# An antibody Fv against ribosomal protein uS17

An arginine on a strand near the target's amino terminus lay at the centre of this site, where the antibody met its charged tip, its aliphatic stem and its backbone. The target was small ribosomal subunit protein uS17 from Chloroflexota. All structures and effects described here were predicted by computation and may differ from real binding.

Target sequence: MDRKKTRRIGKVISDTPEKTIIVGVSWSQKDRLYKKSTRRLTKLVAHDPKEEAKVGDSVVVEFSKPISKTKKWKLVEVIA

Starting Fv: VH: QVQLQESGPGLVKPSQTLSLTCSFSGFSLNEEDMEVGWIRQPSGKGLEWLAYINNEDEKYYNPSLKSRLTISKDTSKNQVSLKITSVTAADTAVYFCARSHGLKFDYWGQGTLVTVSS VL: DIQMTQSTSSLSASVGDRVTITCRASQRIDGLLAWYQQKPGKAVKLLIYYASNLQSGVPSRFSGSGSGTDYTLTISSLQQEDFATYFCQQHYNEPGTFGQGTKLEIK

Here is the predicted structure of the unmutated complex.
Amino acid sequence: MDRKKTRRIGKVISDTPEKTIIVGVSWSQKDRLYKKSTRRLTKLVAHDPKEEAKVGDSVVVEFSKPISKTKKWKLVEVIA
Amino acid sequence: QVQLQESGPGLVKPSQTLSLTCSFSGFSLNEEDMEVGWIRQPSGKGLEWLAYINNEDEKYYNPSLKSRLTISKDTSKNQVSLKITSVTAADTAVYFCARSHGLKFDYWGQGTLVTVSS
Amino acid sequence: DIQMTQSTSSLSASVGDRVTITCRASQRIDGLLAWYQQKPGKAVKLLIYYASNLQSGVPSRFSGSGSGTDYTLTISSLQQEDFATYFCQQHYNEPGTFGQGTKLEIK
Repeated sequence: MDRKKTRRIGKVISDTPEKTIIVGVSWSQKDRLYKKSTRRLTKLVAHDPKEEAKVGDSVVVEFSKPISKTKKWKLVEVIA
Repeated sequence: QVQLQESGPGLVKPSQTLSLTCSFSGFSLNEEDMEVGWIRQPSGKGLEWLAYINNEDEKYYNPSLKSRLTISKDTSKNQVSLKITSVTAADTAVYFCARSHGLKFDYWGQGTLVTVSS
Repeated sequence: DIQMTQSTSSLSASVGDRVTITCRASQRIDGLLAWYQQKPGKAVKLLIYYASNLQSGVPSRFSGSGSGTDYTLTISSLQQEDFATYFCQQHYNEPGTFGQGTKLEIK
């Protein structure tokens, strides 16, 4: 009841760790003065207990922020 | 075939508790990552998310209404219930239940109208 | 809370027209957006999920696009059955907020 879920879409860049994927979340930052976009990448570590995701897949991952500030991403869906 | 159907009282007096039930078929809340939620729509207005409950009995409430809402499930009956306490005319709306899987509401009930009136 | 704005509340069009409906988020939601169709007396229907993915059973004349804060739903050749109200919803953060809706009417 006290948790907020937040979600990200990204691509799997590593599935080497057991039941774990590394997800690259790409986003653009627009420079208002120059009107140019800069590409940024954030890497997220997500739990994939059924090992459903493979390198190159587009995925949705989810984070629930607990009261203790413990953070954990998990795989929600592999996007077809 | 996935189906959901809402049932409710139709008419509720101010200050009373509004109770709604969602009965569903074609899936089970025991399935991983399966959720059922409640959304309402006042006449001529937009949709407002209220609450949802997942397979692990985790409950999420719209913060603006949280003190008045209680969601629960009965997995043996494929039912989800919502209670809204201390209702006012502002709670008059069509109430929908819907299934969520993968962060999207892919199946909705047809809605049930609840009117709060003296 | 993330506010979703559909700046057009009502839009008139004719069968065969190309129609575009817009949705803007108050902060970046990076593609975590769905589009829904609502007709009176009918269950709400999911059209598009994750900004651009077509839900199974939805005609291919529907498409979605956008990134960051700005999103669009496009109907490439409007059919009689497409006259309805269309809502966007973000799933980036809870609560998953909806736009106010855009009613598509017969011209």

Residues are numbered sequentially along each chain, without an antibody numbering scheme. At the start, the light-chain CDR-L3 loop ran along target Lys5 to Arg8, while light-chain Leu32 and heavy-chain Leu103 rested against the central arginine, Arg7. Each round altered the best design so far, called the reference, and was compared with it.

## The light-chain loops around target Arg7

Round 1 tested light-chain p.Glu94Trp. The glutamate had paired backbones with target Lys5 and formed a salt bridge with target Arg7. The variant was predicted to bind more loosely than the reference. It could not be placed reliably, perhaps because a bulky, neutral ring could not replace the arginine's charge partner.

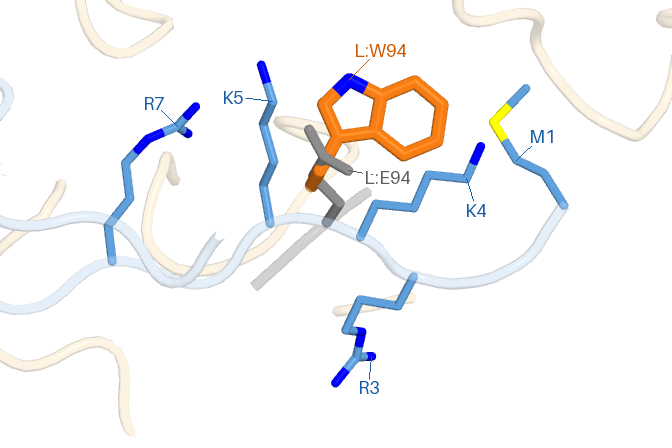
Light-chain p.Glu94Trp, with the old side chain gray, the new one orange, and target residues including Lys5 and Arg7 blue. The close-ups each come from a single predicted structure, whose polar contacts are dashed; the description keeps to bonds found in a majority of the models.

Round 2 combined light-chain p.Leu32Lys + p.Tyr92Gly. The leucine had lain across target Arg7, Arg8 and Ile9, while the tyrosine paired backbones with Arg7 and both packed against and hydrogen-bonded to Arg8. Predicted binding deteriorated sharply, and no dependable arrangement emerged. Either a positive charge among arginines or the missing ring could have been responsible.

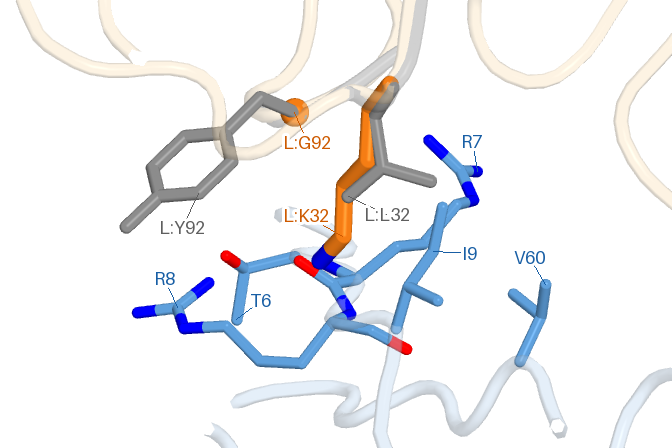
Light-chain p.Leu32Lys + p.Tyr92Gly, laid onto the earlier pose beside target Arg7, Arg8 and Ile9.

Round 3 made light-chain p.His91Asn, at a residue whose backbone hydrogen-bonded to target Arg7. The substitution was computed to stabilize binding and was carried forward. The bond persisted, while heavy-chain His101 gained contact with target Val76 and heavy-chain Lys66 with target Asp2. Removing the ring may have let neighbouring loops settle.

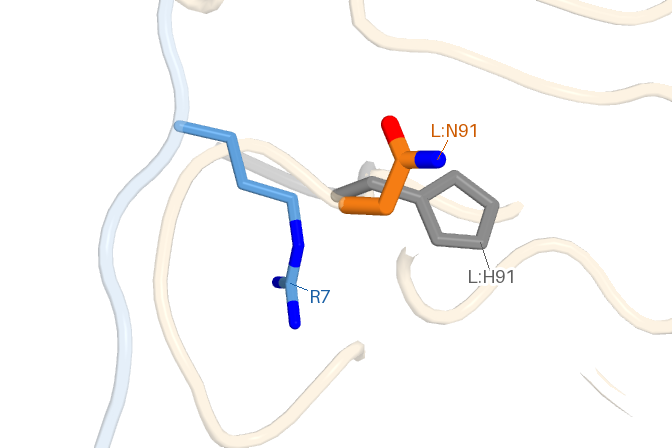
Light-chain p.His91Asn beside target Arg7.

Round 4 joined heavy-chain p.Glu35Asp + light-chain p.Leu32Tyr. In this reference the glutamate sat near the like-charged target Glu62, and the leucine still spanned target Arg7 to Ile9. Modelled affinity seemed far lower. The complex was too uncertain to read; crowding by tyrosine was plausible, but the two effects could not be separated.

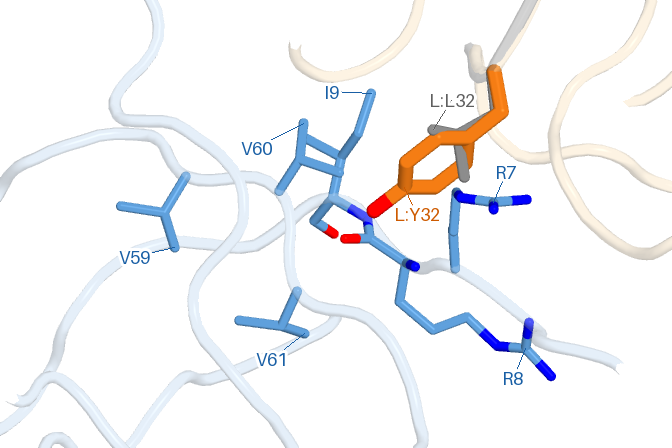
Light-chain p.Leu32Tyr, laid onto the earlier pose near target Arg7, Arg8, Ile9 and Val60.

Round 5 introduced light-chain p.Tyr92Pro, replacing the ring that lay on target Arg8. With proline installed, the Fv was expected to be an inferior binder. Backbone pairing with target Arg7 survived, but the Arg8 contacts vanished, as did a bond from heavy-chain Gly102 to Arg7. Backbone pairing alone apparently fell short.

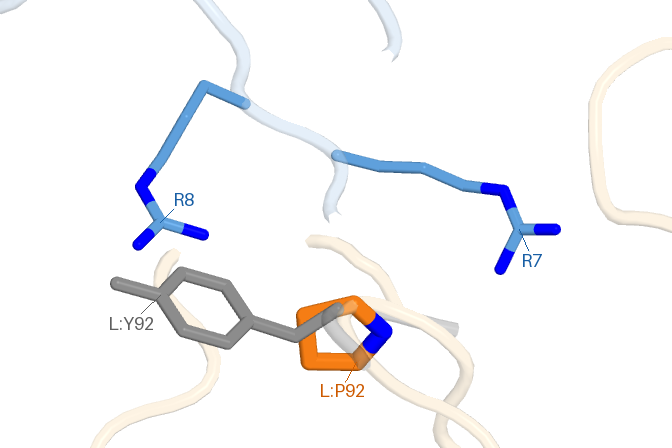
Light-chain p.Tyr92Pro with target Arg7 and Arg8.

Round 6 paired heavy-chain p.Glu31Ala + light-chain p.Tyr92Phe. The glutamate had no lasting target contact, whereas the tyrosine engaged target Arg7 and Arg8. The variant was predicted to bind much like the reference, which was retained. Phenylalanine kept the packing on Arg8 without the hydrogen bond, suggesting that the ring mattered more than its hydroxyl. A new backbone bond to target Thr6 and a salt bridge from heavy-chain Glu58 to target Arg3 might also have compensated.

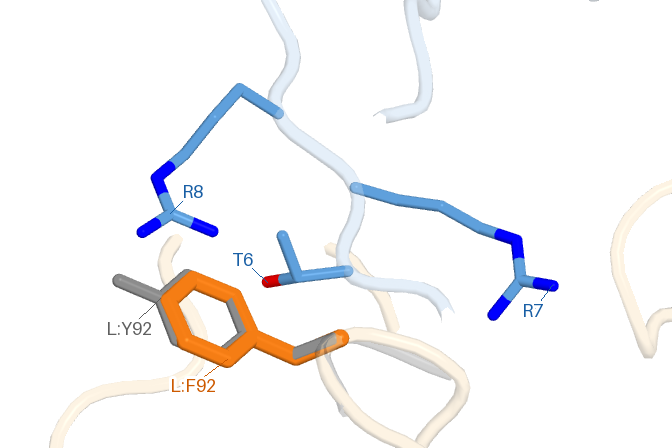
Light-chain p.Tyr92Phe with target Thr6, Arg7 and Arg8.

## The strand from target Arg7 to Ile9

Round 7 tested light-chain p.Leu32Phe alone, at the leucine covering target Arg7, Arg8 and Ile9. Computed binding deteriorated greatly, leaving no trustworthy pose. Since phenylalanine is also hydrophobic, size or shape was the likelier difficulty.

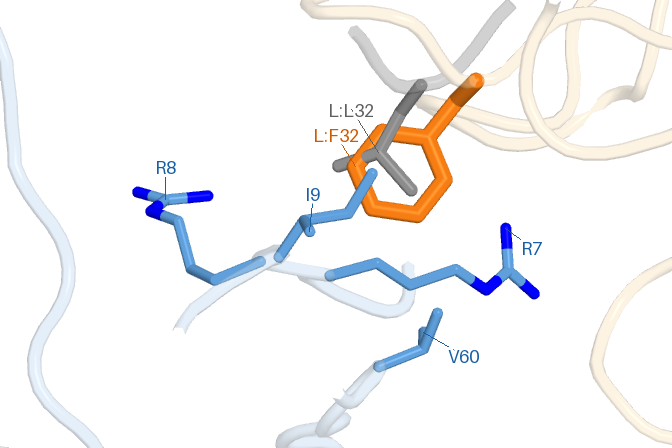
Light-chain p.Leu32Phe among target Arg7, Arg8, Ile9 and Val60.

Round 8 made light-chain p.Asp30Glu + p.Leu32Phe, changing the same leucine and an aspartate that grazed target Ile9 and Trp27. The pair was predicted to be strongly destabilizing for binding. Its contacts could not be assigned, and phenylalanine alone had already sufficed for a large loss.

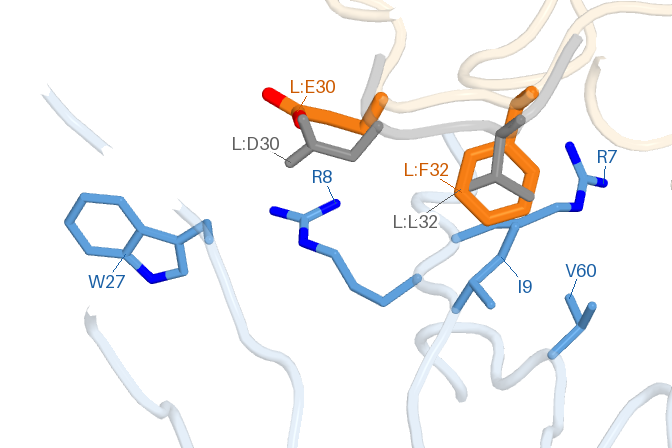
Light-chain p.Asp30Glu + p.Leu32Phe near target Arg7, Arg8, Ile9 and Trp27.

Round 9 tried light-chain p.Asn91Val, where the asparagine's backbone bonded to target Arg7. Predicted affinity appeared lower than that of the reference. Valine kept the bond, but heavy-chain His101 lost target Val76 and heavy-chain Gly102 lost Arg7. A branched, nonpolar residue may have supported CDR-H3 less well.

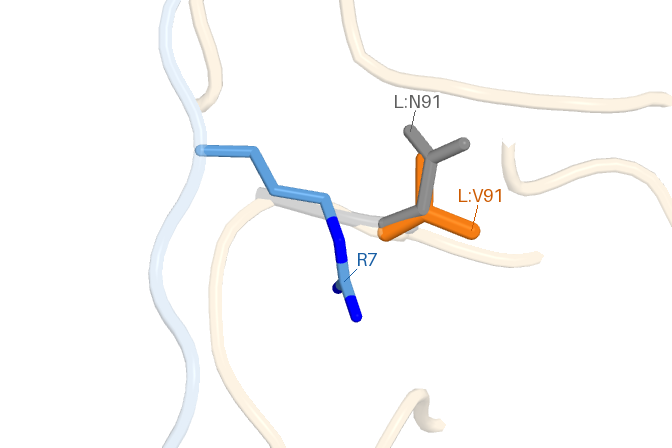
Light-chain p.Asn91Val beside target Arg7.

Round 10 combined heavy-chain p.Tyr52Trp + light-chain p.Leu32Ile. The tyrosine had only brushed target Lys5 and Arg7, while the leucine covered target Arg7 to Ile9. With both installed, the Fv was modelled as a poorer binder. Isoleucine kept the leucine's partners and tryptophan leaned on Lys5, but heavy-chain Tyr60 and Lys66 lost packing near the target's amino terminus. The indole may have displaced them, although neither substitution was tested alone.

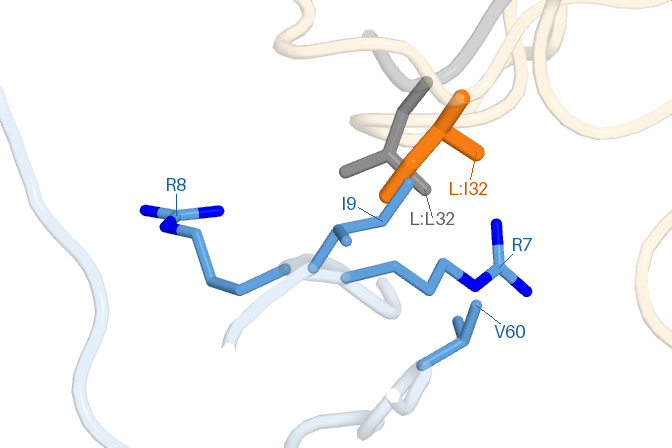
Light-chain p.Leu32Ile among target Arg7, Arg8, Ile9 and Val60.

## The flanks at target Lys50 and Glu77

Round 11 introduced light-chain p.Arg28Glu + p.Tyr50Val. The arginine had rested on target Trp27, close to the positive target Arg8. The tyrosine had covered target Val60, Glu77 and Ile79, hydrogen-bonding to Glu77. The variant was predicted to bind far more loosely and had no clear placement. Losing the tyrosine's reach may have outweighed any relief of repulsion.

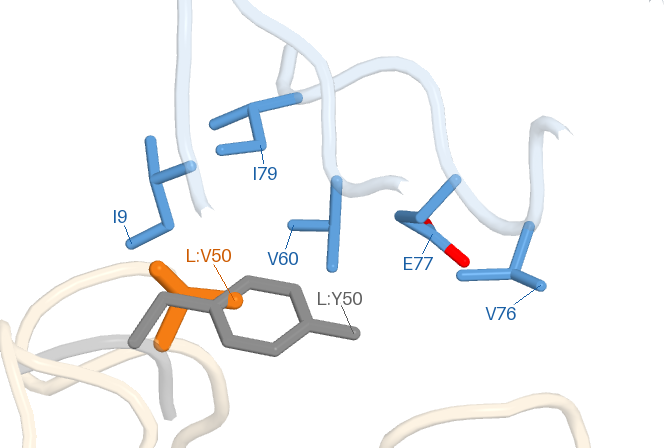
Light-chain p.Tyr50Val near target Ile9, Val60, Glu77 and Ile79.

Round 12 made heavy-chain p.Glu32Trp + p.Tyr52Glu. The glutamate had formed a salt bridge with target Lys50, and the tyrosine had skimmed target Lys5 and Arg7. Modelled binding deteriorated severely, and the geometry was unresolved. Removing the salt bridge was one possible cause, and placing a charge at the tyrosine's position was another.

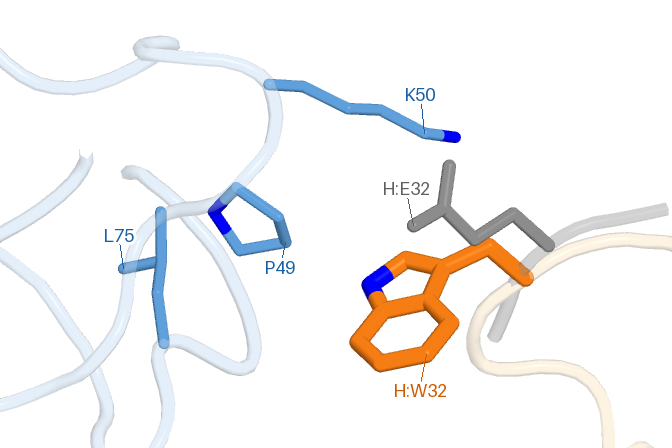
Heavy-chain p.Glu32Trp near target Pro49, Lys50 and Leu75.

Round 13 tested heavy-chain p.Gly102Lys, at a CDR-H3 glycine whose backbone bonded to target Arg7. The substitution was predicted to stabilize binding and entered the reference. Lysine lay against target Val76 and Glu77, while the Arg7 bond and the contacts of heavy-chain His101 with Val76 disappeared. It probably supplied both packing and a favourable charge near Glu77, though no salt bridge was seen.

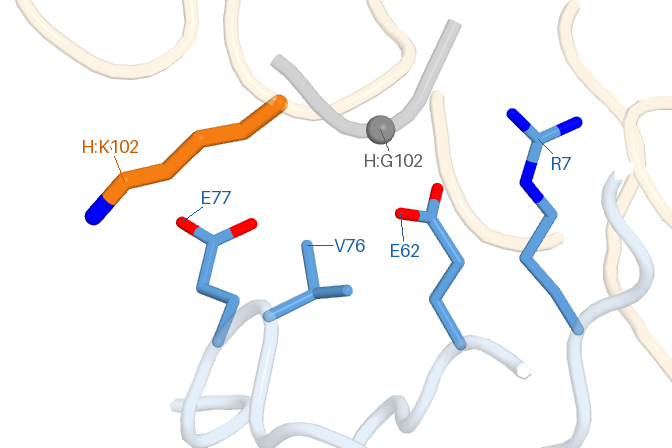
Heavy-chain p.Gly102Lys with target Arg7, Glu62, Val76 and Glu77.

## Contacts with target Arg8 and Val76

Round 14 made light-chain p.Tyr92Glu, exchanging the ring on target Arg8 for an acid. Computed affinity seemed far lower. Yet glutamate kept the backbone pairing with target Arg7, packed against Arg8 and formed a salt bridge with it. Elsewhere, heavy-chain Lys66 lost a salt bridge to target Asp2, and light-chain Arg28 left target Trp27. An ion pair, which costs both partners some hydration, was apparently no substitute for an aromatic face.

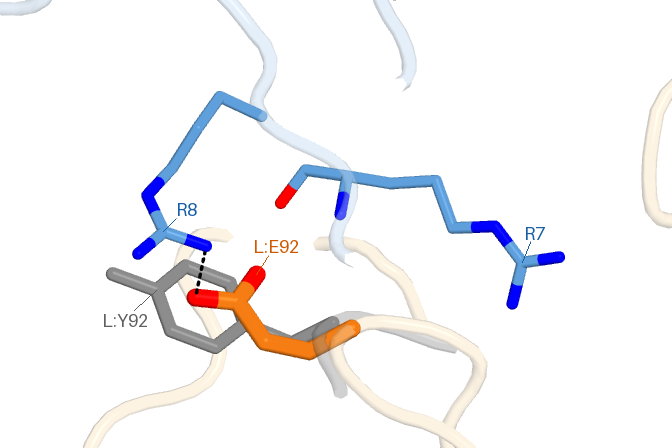
Light-chain p.Tyr92Glu with target Arg7 and Arg8.

Round 15 tried heavy-chain p.Lys102Leu, at the lysine lying on target Val76 and Glu77. With leucine installed, the Fv was expected to be a much inferior binder. Leucine touched the same residues, so the contacts did not explain the loss; lysine's charge or flexibility may have mattered.

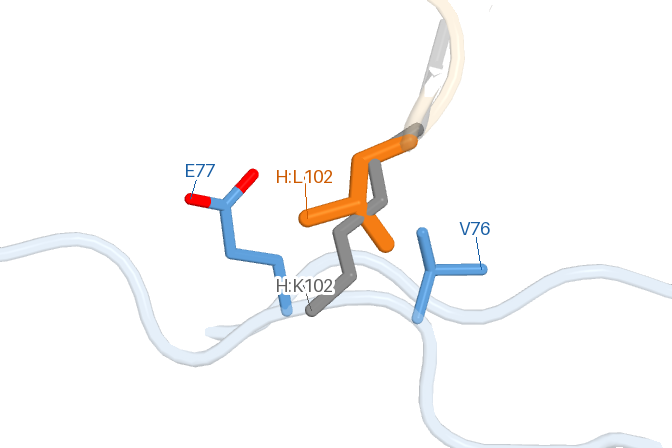
Heavy-chain p.Lys102Leu with target Val76 and Glu77.

## The light-chain edge along target Thr6 to Ile9

Round 16 combined light-chain p.Asp30Asn + p.Asn91Gln. The aspartate had scarcely reached target Ile9 and Trp27, and the asparagine's backbone had bonded to target Arg7. The variant was predicted to bind more tightly and became the reference. Light-chain Asn30 packed against Ile9 and hydrogen-bonded to its backbone, while light-chain Gln91 only grazed Arg7. Light-chain Tyr92 and Asn93 gained bonds to target Thr6, and light-chain Tyr50 shifted its packing from target Glu77 to Ile9. An amide can donate a hydrogen bond where a carboxylate cannot, which may have helped, but the gain belonged to the pair.

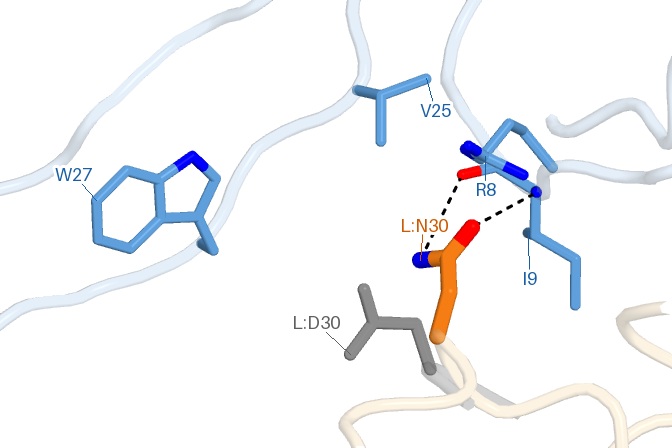
Light-chain p.Asp30Asn near target Arg8, Ile9, Val25 and Trp27.

Round 17 made light-chain p.Gly31Ala, at a glycine in marginal contact with target Ile9. Predicted binding held about steady, and the reference stayed. Alanine's contact was equally faint, so its methyl group seemed to add little.

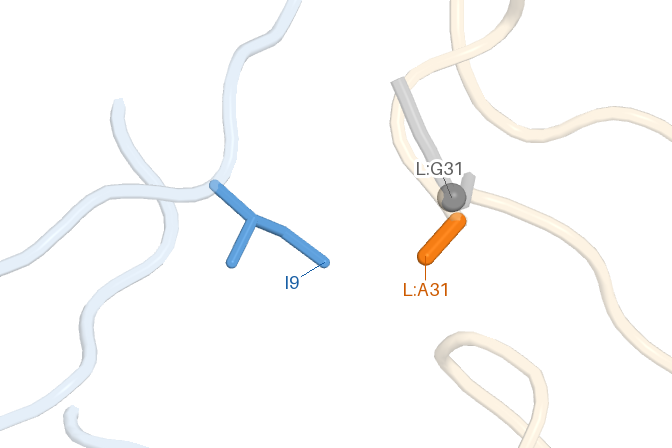
Light-chain p.Gly31Ala beside target Ile9.

Round 18 tested light-chain p.Tyr92Ala, at the tyrosine now engaging target Thr6, Arg7 and Arg8. The substitution was computed to destabilize binding. Alanine kept only the backbone pairing with Arg7, while heavy-chain Lys102 lost packing on target Val76 and light-chain Asn30 on target Ile9. This again pointed to a need for the ring.

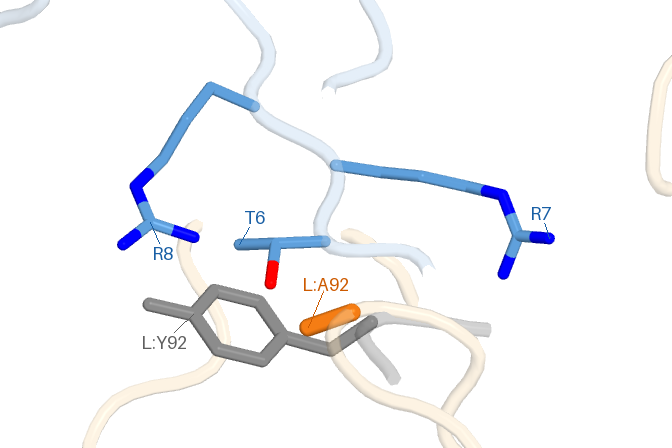
Light-chain p.Tyr92Ala with target Thr6, Arg7 and Arg8.

## The interface as a whole

The best design came from round 16 and carried heavy-chain p.Gly102Lys with light-chain p.Asp30Asn + p.His91Gln. Its predicted binding ranked far above that of the start, and its interface was modelled with moderate confidence.

Final Fv: VH: QVQLQESGPGLVKPSQTLSLTCSFSGFSLNEEDMEVGWIRQPSGKGLEWLAYINNEDEKYYNPSLKSRLTISKDTSKNQVSLKITSVTAADTAVYFCARSHKLKFDYWGQGTLVTVSS VL: DIQMTQSTSSLSASVGDRVTITCRASQRINGLLAWYQQKPGKAVKLLIYYASNLQSGVPSRFSGSGSGTDYTLTISSLQQEDFATYFCQQQYNEPGTFGQGTKLEIK

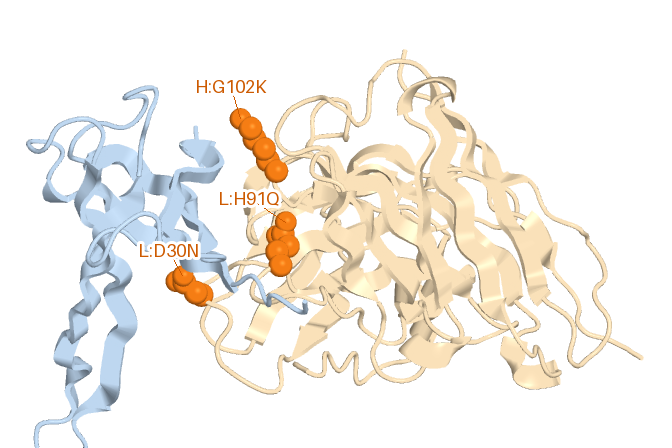
The final complex, with the target pale blue, the binder pale orange and side chains differing from the start as orange spheres.

The predictions favoured a binder that followed target Lys5 to Ile9 with backbone hydrogen bonds and closely fitted side chains. On the light chain, this meant leucine at 32 across target Arg7 to Ile9, an aromatic ring at 92 against target Arg8, and glutamate at 94 opposite Arg7. Amides at light-chain 30 and 91 were favoured together. At heavy-chain 102, beside target Val76 and Glu77, lysine was preferred to glycine or leucine.

Around this core, light-chain Tyr50 covered target Ile9, Val60 and Ile79, and heavy-chain Leu103 lay on target Arg7. Salt bridges linked heavy-chain Glu32 to target Lys50, heavy-chain Glu58 to target Arg3 and Lys5, and heavy-chain Lys104 to target Glu77, though none of these surrounding residues was tested alone.

The predictions disfavoured an aromatic ring at light-chain 32, valine at light-chain 91, tryptophan at light-chain 94 and every nonaromatic residue tried at light-chain 92, even one that made a new salt bridge.